Q: The target is ribonuclease VapC from Planctomycetota.

Target sequence: MAIVIDASATLSWLFGEDDPGEWIENHLQAGRLIAPSLWQLEVAHAVLKKERQRHLTRQQADSFLGLLDALPIEIVPPPLRTLQQIAVVARPHQLSAYDATYLDLVIRRQAELLTLDQNLRDAARRLGIPLIEKST

Starting minibinder: MTREELVEKKEVVELLMIIVERYRREEREKGNEKYLEYLERAMKMLKFLRSYYSREIREIDERR

In silico complex, binder last:
Amino acid sequence: MAIVIDASATLSWLFGEDDPGEWIENHLQAGRLIAPSLWQLEVAHAVLKKERQRHLTRQQADSFLGLLDALPIEIVPPPLRTLQQIAVVARPHQLSAYDATYLDLVIRRQAELLTLDQNLRDAARRLGIPLIEKST
Amino acid sequence: MTREELVEKKEVVELLMIIVERYRREEREKGNEKYLEYLERAMKMLKFLRSYYSREIREIDERR
Repeated sequence: MAIVIDASATLSWLFGEDDPGEWIENHLQAGRLIAPSLWQLEVAHAVLKKERQRHLTRQQADSFLGLLDALPIEIVPPPLRTLQQIAVVARPHQLSAYDATYLDLVIRRQAELLTLDQNLRDAARRLGIPLIEKST
Repeated sequence: MTREELVEKKEVVELLMIIVERYRREEREKGNEKYLEYLERAMKMLKFLRSYYSREIREIDERR
């Protein structure tokens, strides 16, 4: 089973208030995590932003980038399609191109979606895409 | 992922644990509670990843 993880879930695991061990780690054991190459840019941007804001030193940021690279997430390269495919996904749901990139991967791989972004969750529900939920 | 790739990932994780532990100690001495929280979360993730990659390697070895 493939699970598409986005940057919001990853960054909550690394920097947020949620317990990163039990919720996300359970899904790492149950399924295979995949992400588009956009994910790499988004998580790197967030770490570098924390460095610029002096929430991390440069050396600490380098270690966090190394940790993110060590996550068991398969990066799926973009298809050799035109940018028009992203627009096909984005327009019906009023999504950003960034969010549409994640949904396109979910559709192509028949995956489940792991995200904390409410706009992306709402679009997935409208499409009948399985969402990974926190257990309570 | 091949066994060799899993071993390499595990080695990177173990190295990062040493580095992050050093930063944790340094920030504790400085009293930087905000940095400590991030470093503690990173260490928890690294410990999970070490266990995860160890299990993946063992599962490959058991299939042989």

A: Every structure and binding effect here, however plausible, is a prediction rather than a measurement.

Q: What does M45F do? The binder's Met45 rests against target Trp13, Leu14, Leu67 and Leu71.

A: It is expected to hurt badly. Phe45 trades target Leu71 for Pro20, and binder Glu27 loses its hydrogen bond to target Gln60. A rigid ring probably fits this hydrophobic patch less well than flexible methionine.

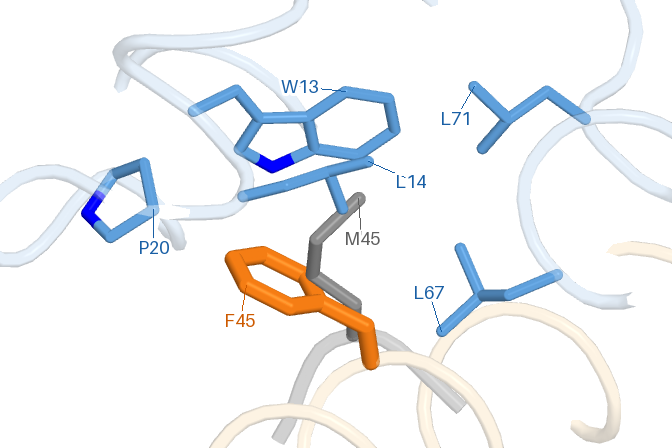
M45F, with the old side chain gray, the new one orange, and target residues including Trp13, Leu14 and Leu71 blue. Here and below, any dashes link polar atoms that lie close in one sampled model; the text goes by what most predictions agree on, which may be fewer bonds.

Q: And Y52I, where the tyrosine lies against target Pro72?

A: This is predicted to destabilize the complex greatly. Ile52 meets target Leu28 and Gln29 instead, apparently a poor exchange for laying a ring against proline.

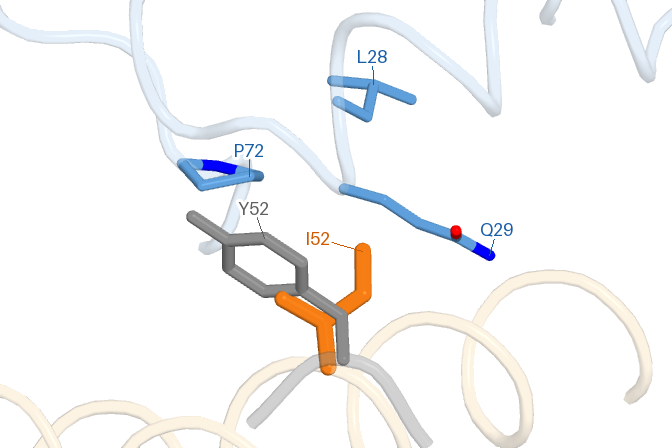
Y52I beside target Leu28, Gln29 and Pro72.

Q: Binder Leu49 contacts target Leu71 and Pro72. What about L49Q?

A: Strong destabilization is predicted. No reliable bound arrangement emerges, though a polar amide plausibly suits these nonpolar neighbours poorly.

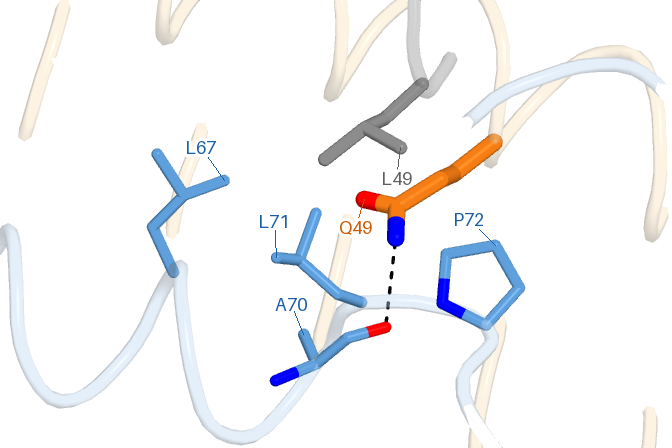
L49Q near target Leu71 and Pro72.

Q: Y23F removes a hydroxyl from the ring touching target Gln59 and Gln60. How does it fare?

A: It is expected to help, and this mutant becomes the running best. Phe23 touches the same glutamines, so the contacts leave the gain unexplained.

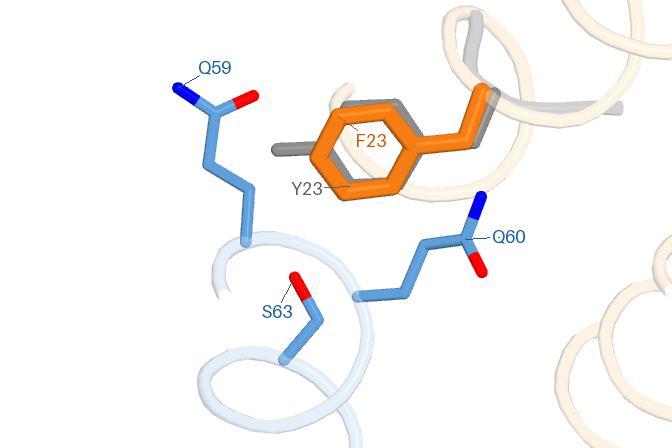
Y23F with target Gln59, Gln60 and Ser63.

Q: What about L16G+F48L? The leucine meets target Ser63, Gly66 and Leu67, and the phenylalanine meets target Trp13, Glu25 and Leu28.

A: The pair is expected to hurt severely, and the binder's placement becomes uncertain. Both substitutions remove hydrophobic surface, and glycine may loosen the first helix, so either could be responsible.

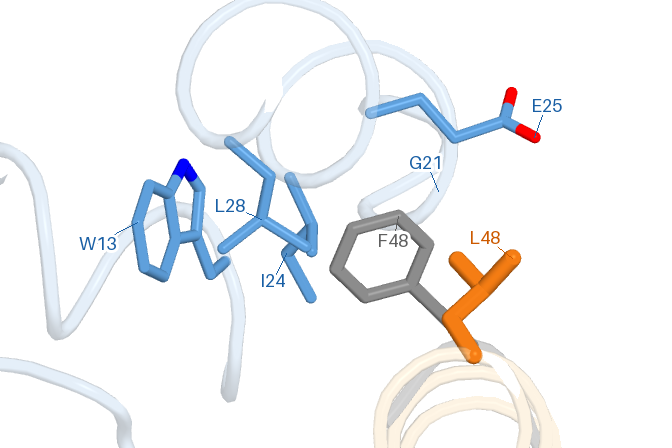
F48L near target Trp13, Glu25 and Leu28.

Q: Binder Arg41 hydrogen-bonds to the target backbone at Ser12, Trp13, Leu14, Gly16 and Asp19, beside the methionine's hydrophobic patch. What happens with R41I+M45W?

A: The complex is predicted to be greatly destabilized, with no dependable structure to inspect. Lost hydrogen bonding, tryptophan's bulk, or both may be at fault.

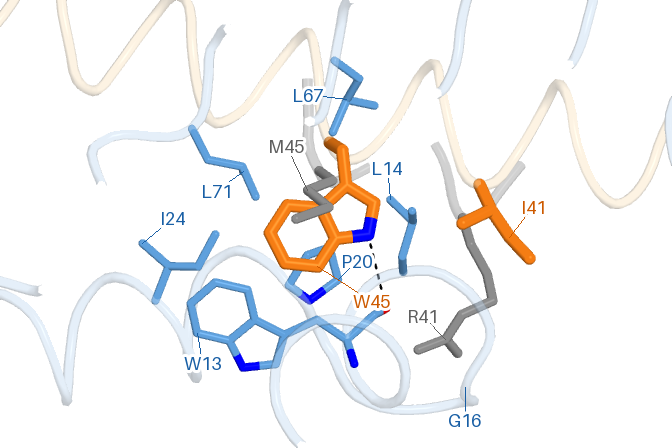
R41I+M45W amid target Trp13, Leu14, Gly16 and Leu67.

Q: And L16K+Y38F? The leucine lies by target Gly66 and Leu67, while the tyrosine hydrogen-bonds to target Lys50 and touches Phe15, His55, Leu56 and Phe64.

A: Together they are expected to hurt considerably. The binder shifts, leaving its Lys16 on only target Gly66 and its Phe38 on only target Phe64. Either the added charge or the missing hydroxyl could contribute.

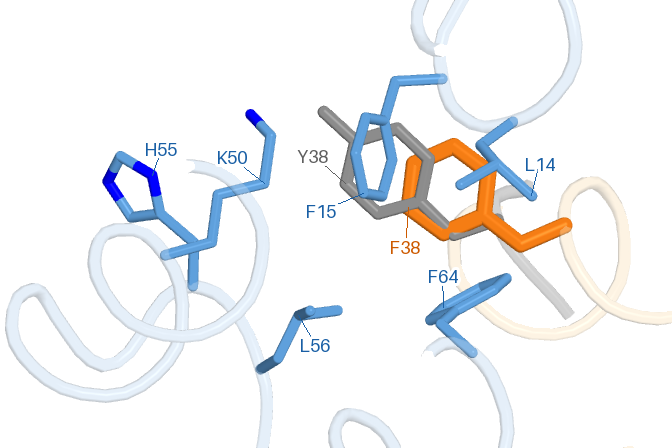
Y38F among target Phe15, Lys50 and Phe64.

Q: R41I+K44M replaces the backbone-bonding arginine and a lysine with no consistent target contact. What follows?

A: A large destabilization is predicted. Ile41 only grazes target Trp13 and Leu14, and Met44 finds no steady partner. Losing the arginine's hydrogen bonds seems the likelier cause, though the pair cannot establish that.

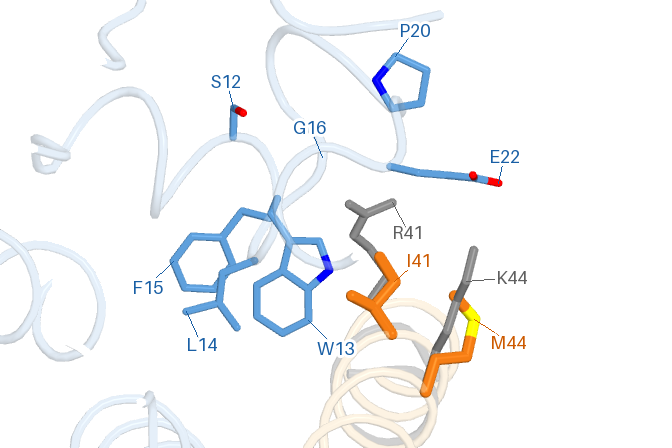
R41I+K44M near target Trp13, Leu14 and Gly16.

Q: What if that same arginine becomes serine, in R41S?

A: That is predicted to stabilize the complex, and it joins Y23F in the running best. Ser41 hydrogen-bonds to the target backbone at Leu14 and Gly16 and touches Phe15. A small hydroxyl may satisfy this backbone without the cost of immobilizing a long side chain.

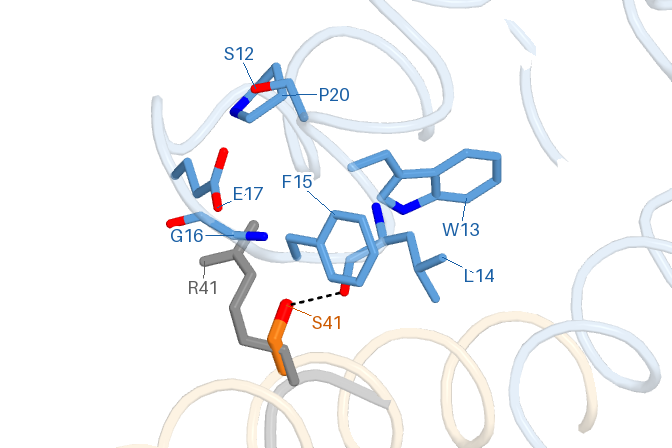
R41S beside target Leu14, Phe15 and Gly16.

Q: How about Y35L+L39F? The tyrosine touches target Arg54 and His55, bonding to the former's backbone, and the leucine touches target Gln60 and Phe64.

A: This mutant is expected to help, so both substitutions carry forward. Leu35 merely brushes target His55, Leu56 and Gln60, while Phe39 keeps its predecessor's partners. The ring may fill that space better, but the pair doesn't separate their contributions.

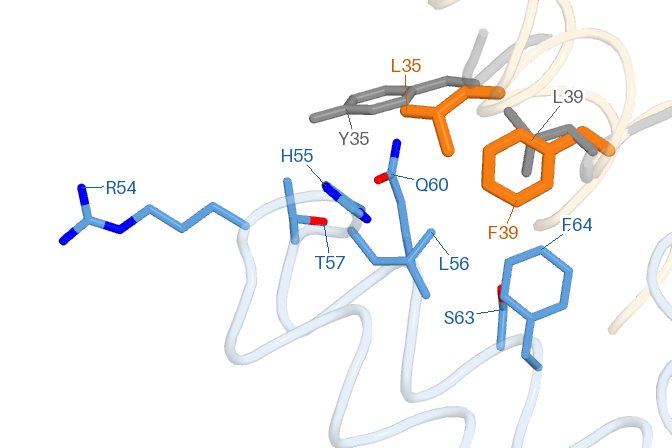
Y35L+L39F with target Arg54, His55, Gln60 and Phe64.

Q: Binder Ala42 just reaches target Leu14, Phe64 and Leu67. What does A42I do?

A: It is predicted to destabilize the complex sharply. Ile42 presses against those residues, but binder Ser41 loses its bond to target Gly16. Extra bulk probably displaces neighbouring contacts.

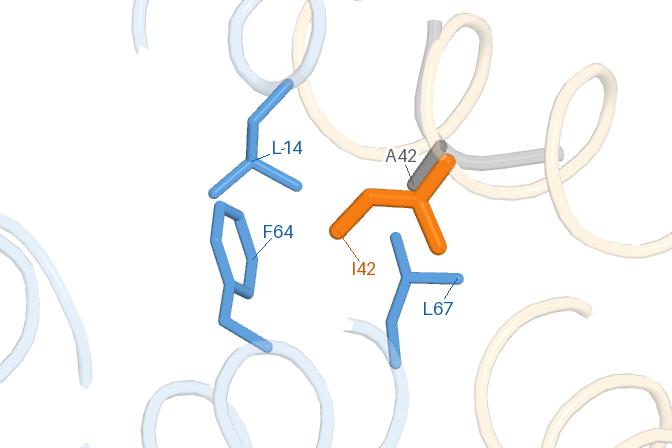
A42I facing target Leu14, Phe64 and Leu67.

Q: And M45Q, in the patch formed by target Trp13, Leu14, Leu67 and Leu71?

A: Glutamine is expected to hurt. It hydrogen-bonds to target Trp13 but leaves the leucines, suggesting that polar bonds don't repay the lost hydrophobic contact.

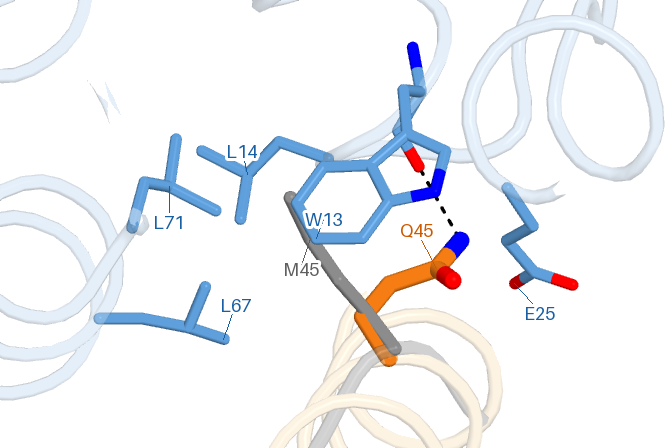
M45Q near target Trp13, Leu14, Leu67 and Leu71.

Q: What of L16I+F23P? The leucine now touches target Gly66 and Leu67, and the phenylalanine target Gln59, Gln60 and Ser63.

A: Substantial destabilization is predicted. Ile16 keeps the same partners, whereas Pro23 scarcely reaches target Gln60, and binder Glu27 loses its bond there. Proline may distort the helix, although its effect isn't isolated.

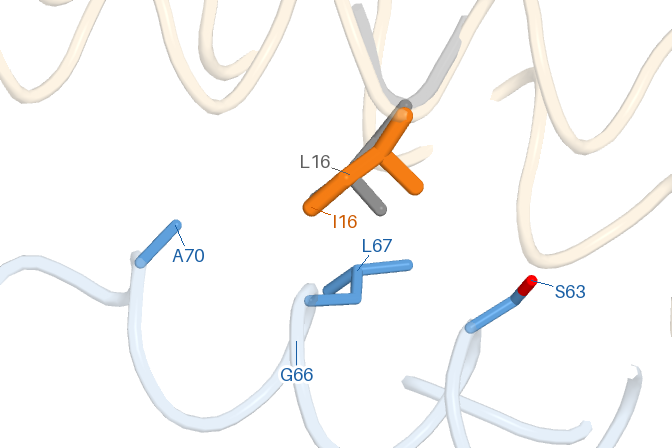
L16I beside target Gly66 and Leu67.

Q: How does A42L fare, given the alanine's light contact with target Leu14, Phe64 and Leu67?

A: It is expected to hurt greatly. Leu42 sits against target Ser63, Phe64 and Leu67, while binder Ser41 loses backbone bonds to target Trp13 and Leu14. Crowding again seems likely.

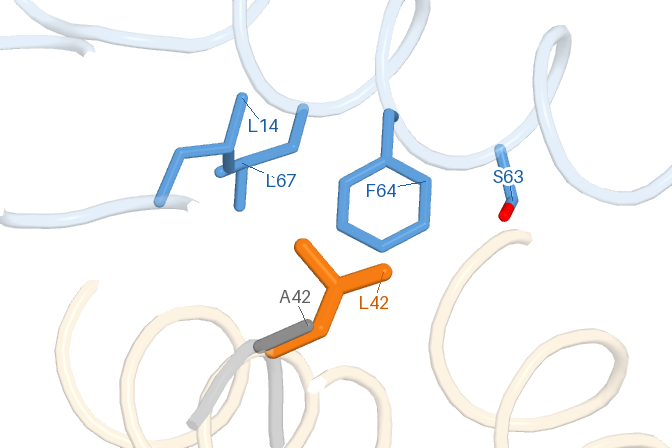
A42L facing target Ser63, Phe64 and Leu67.

Q: L35Y restores tyrosine where leucine skims target His55, Leu56 and Gln60. What happens?

A: The reversal is predicted to destabilize the complex, so leucine is favored alongside binder Phe39. Tyr35 touches target His55 without recovering its backbone bond, perhaps leaving its bulk unrewarded.

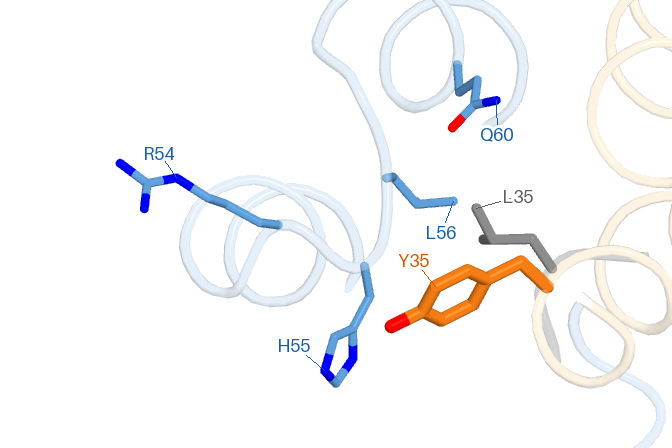
L35Y near target Arg54, His55 and Gln60.

Q: And E37R+Y38V? The glutamate grazes target Phe15, while the tyrosine rests on it and hydrogen-bonds to target Lys50.

A: These are expected to hurt. Arg37 has no lasting partner, and Val38 touches target Phe15 and Phe64 but not Lys50. Binder Ser41 also loses backbone bonds. Those losses may explain the result, without singling out either substitution.

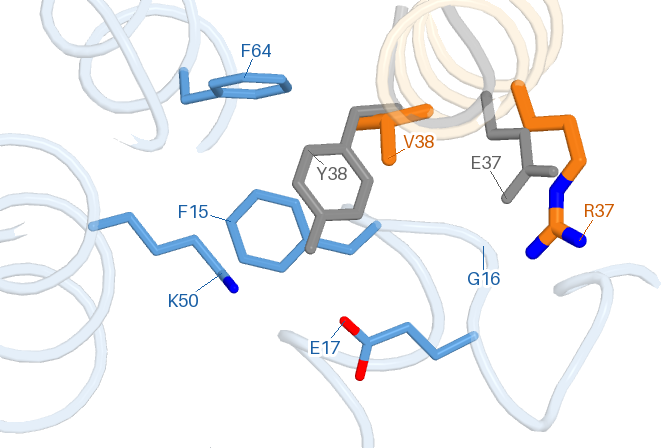
E37R+Y38V with target Phe15, Lys50 and Phe64.

Q: What about F39Y+A42N? The phenylalanine contacts target Gln60 and Phe64, and the alanine lightly meets target Leu14, Phe64 and Leu67.

A: The prediction is a strongly destabilized complex. Tyr39 hydrogen-bonds to target Gln60 and Asn42 to the backbone of target Leu14, which binder Ser41 releases. Crowding at binder position 42 would fit, though the added hydroxyl may also matter.

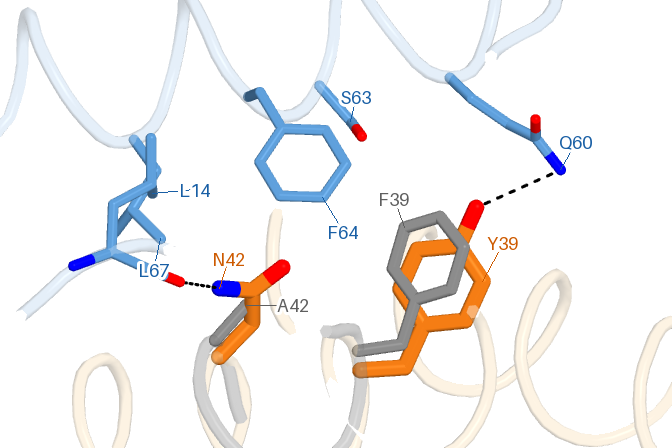
F39Y+A42N among target Leu14, Gln60 and Phe64.

Q: What does L35R do to the loose contact with target His55, Leu56 and Gln60?

A: It is expected to make little difference, and the running best stays. Arg35 bonds to the target backbone at Arg54 and His55, but may give up equally good bonds to water.

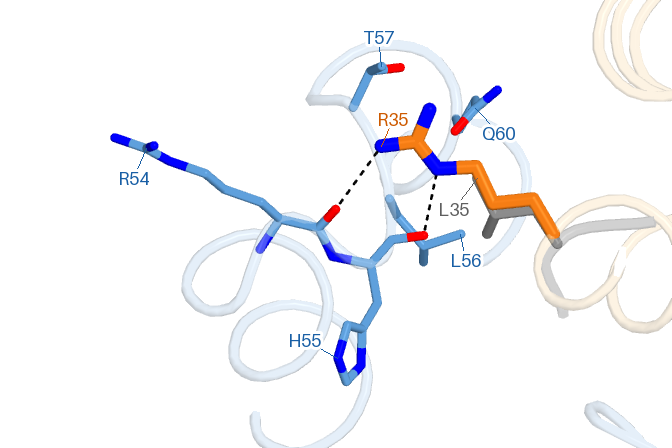
L35R beside target Arg54 and His55.

Q: Which design is best overall?

A: The one carrying Y23F+Y35L+L39F+R41S, predicted to form a much more stable complex than the start, with a confidently modelled interface.

Its sequence: MTREELVEKKEVVELLMIIVERFRREEREKGNEKLLEYFESAMKMLKFLRSYYSREIREIDERR

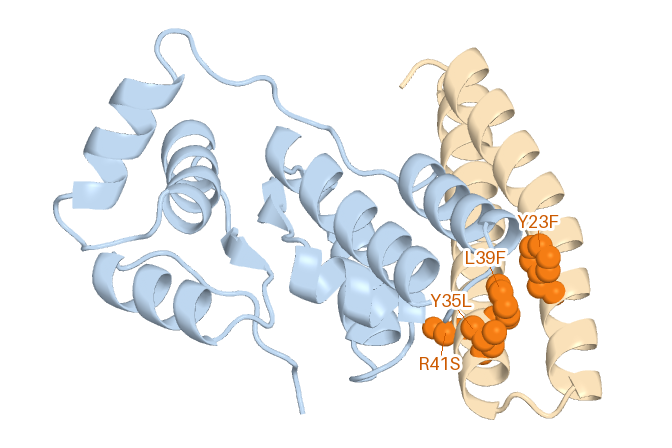
The final complex, with the target pale blue, the binder pale orange, and side chains that differ from the start as orange spheres.

Q: What does this target want from a binder?

A: The predictions favor a hydrophobic face on the second helix. Flexible Met45 covers target Trp13 and nearby leucines, Phe48 adjoins that tryptophan, and Leu49, Tyr52 and Tyr53 gather around target Pro72. Binder Phe23 and Phe39 flank target Gln60, while binder Leu16 and Leu46 meet target Leu67.

They also favor well-placed polar groups, especially the binder's small Ser41 against the target backbone around Leu14 and Gly16. The best design retains the bonds from its Tyr38 to target Lys50 and from its Glu27 to target Gln60. Binder position 42 fares best as alanine, while 35 accepts leucine or arginine.

On the binder, they disfavor bulk at 42, a ring or amide at 45, glutamine at 49 and isoleucine at 52. Glycine or lysine at 16, proline at 23 and isoleucine at 41 look risky too, though they appear only in paired substitutions. Added contacts alone are no guide, since several mutants gain them while disturbing their neighbours and are predicted to bind less well.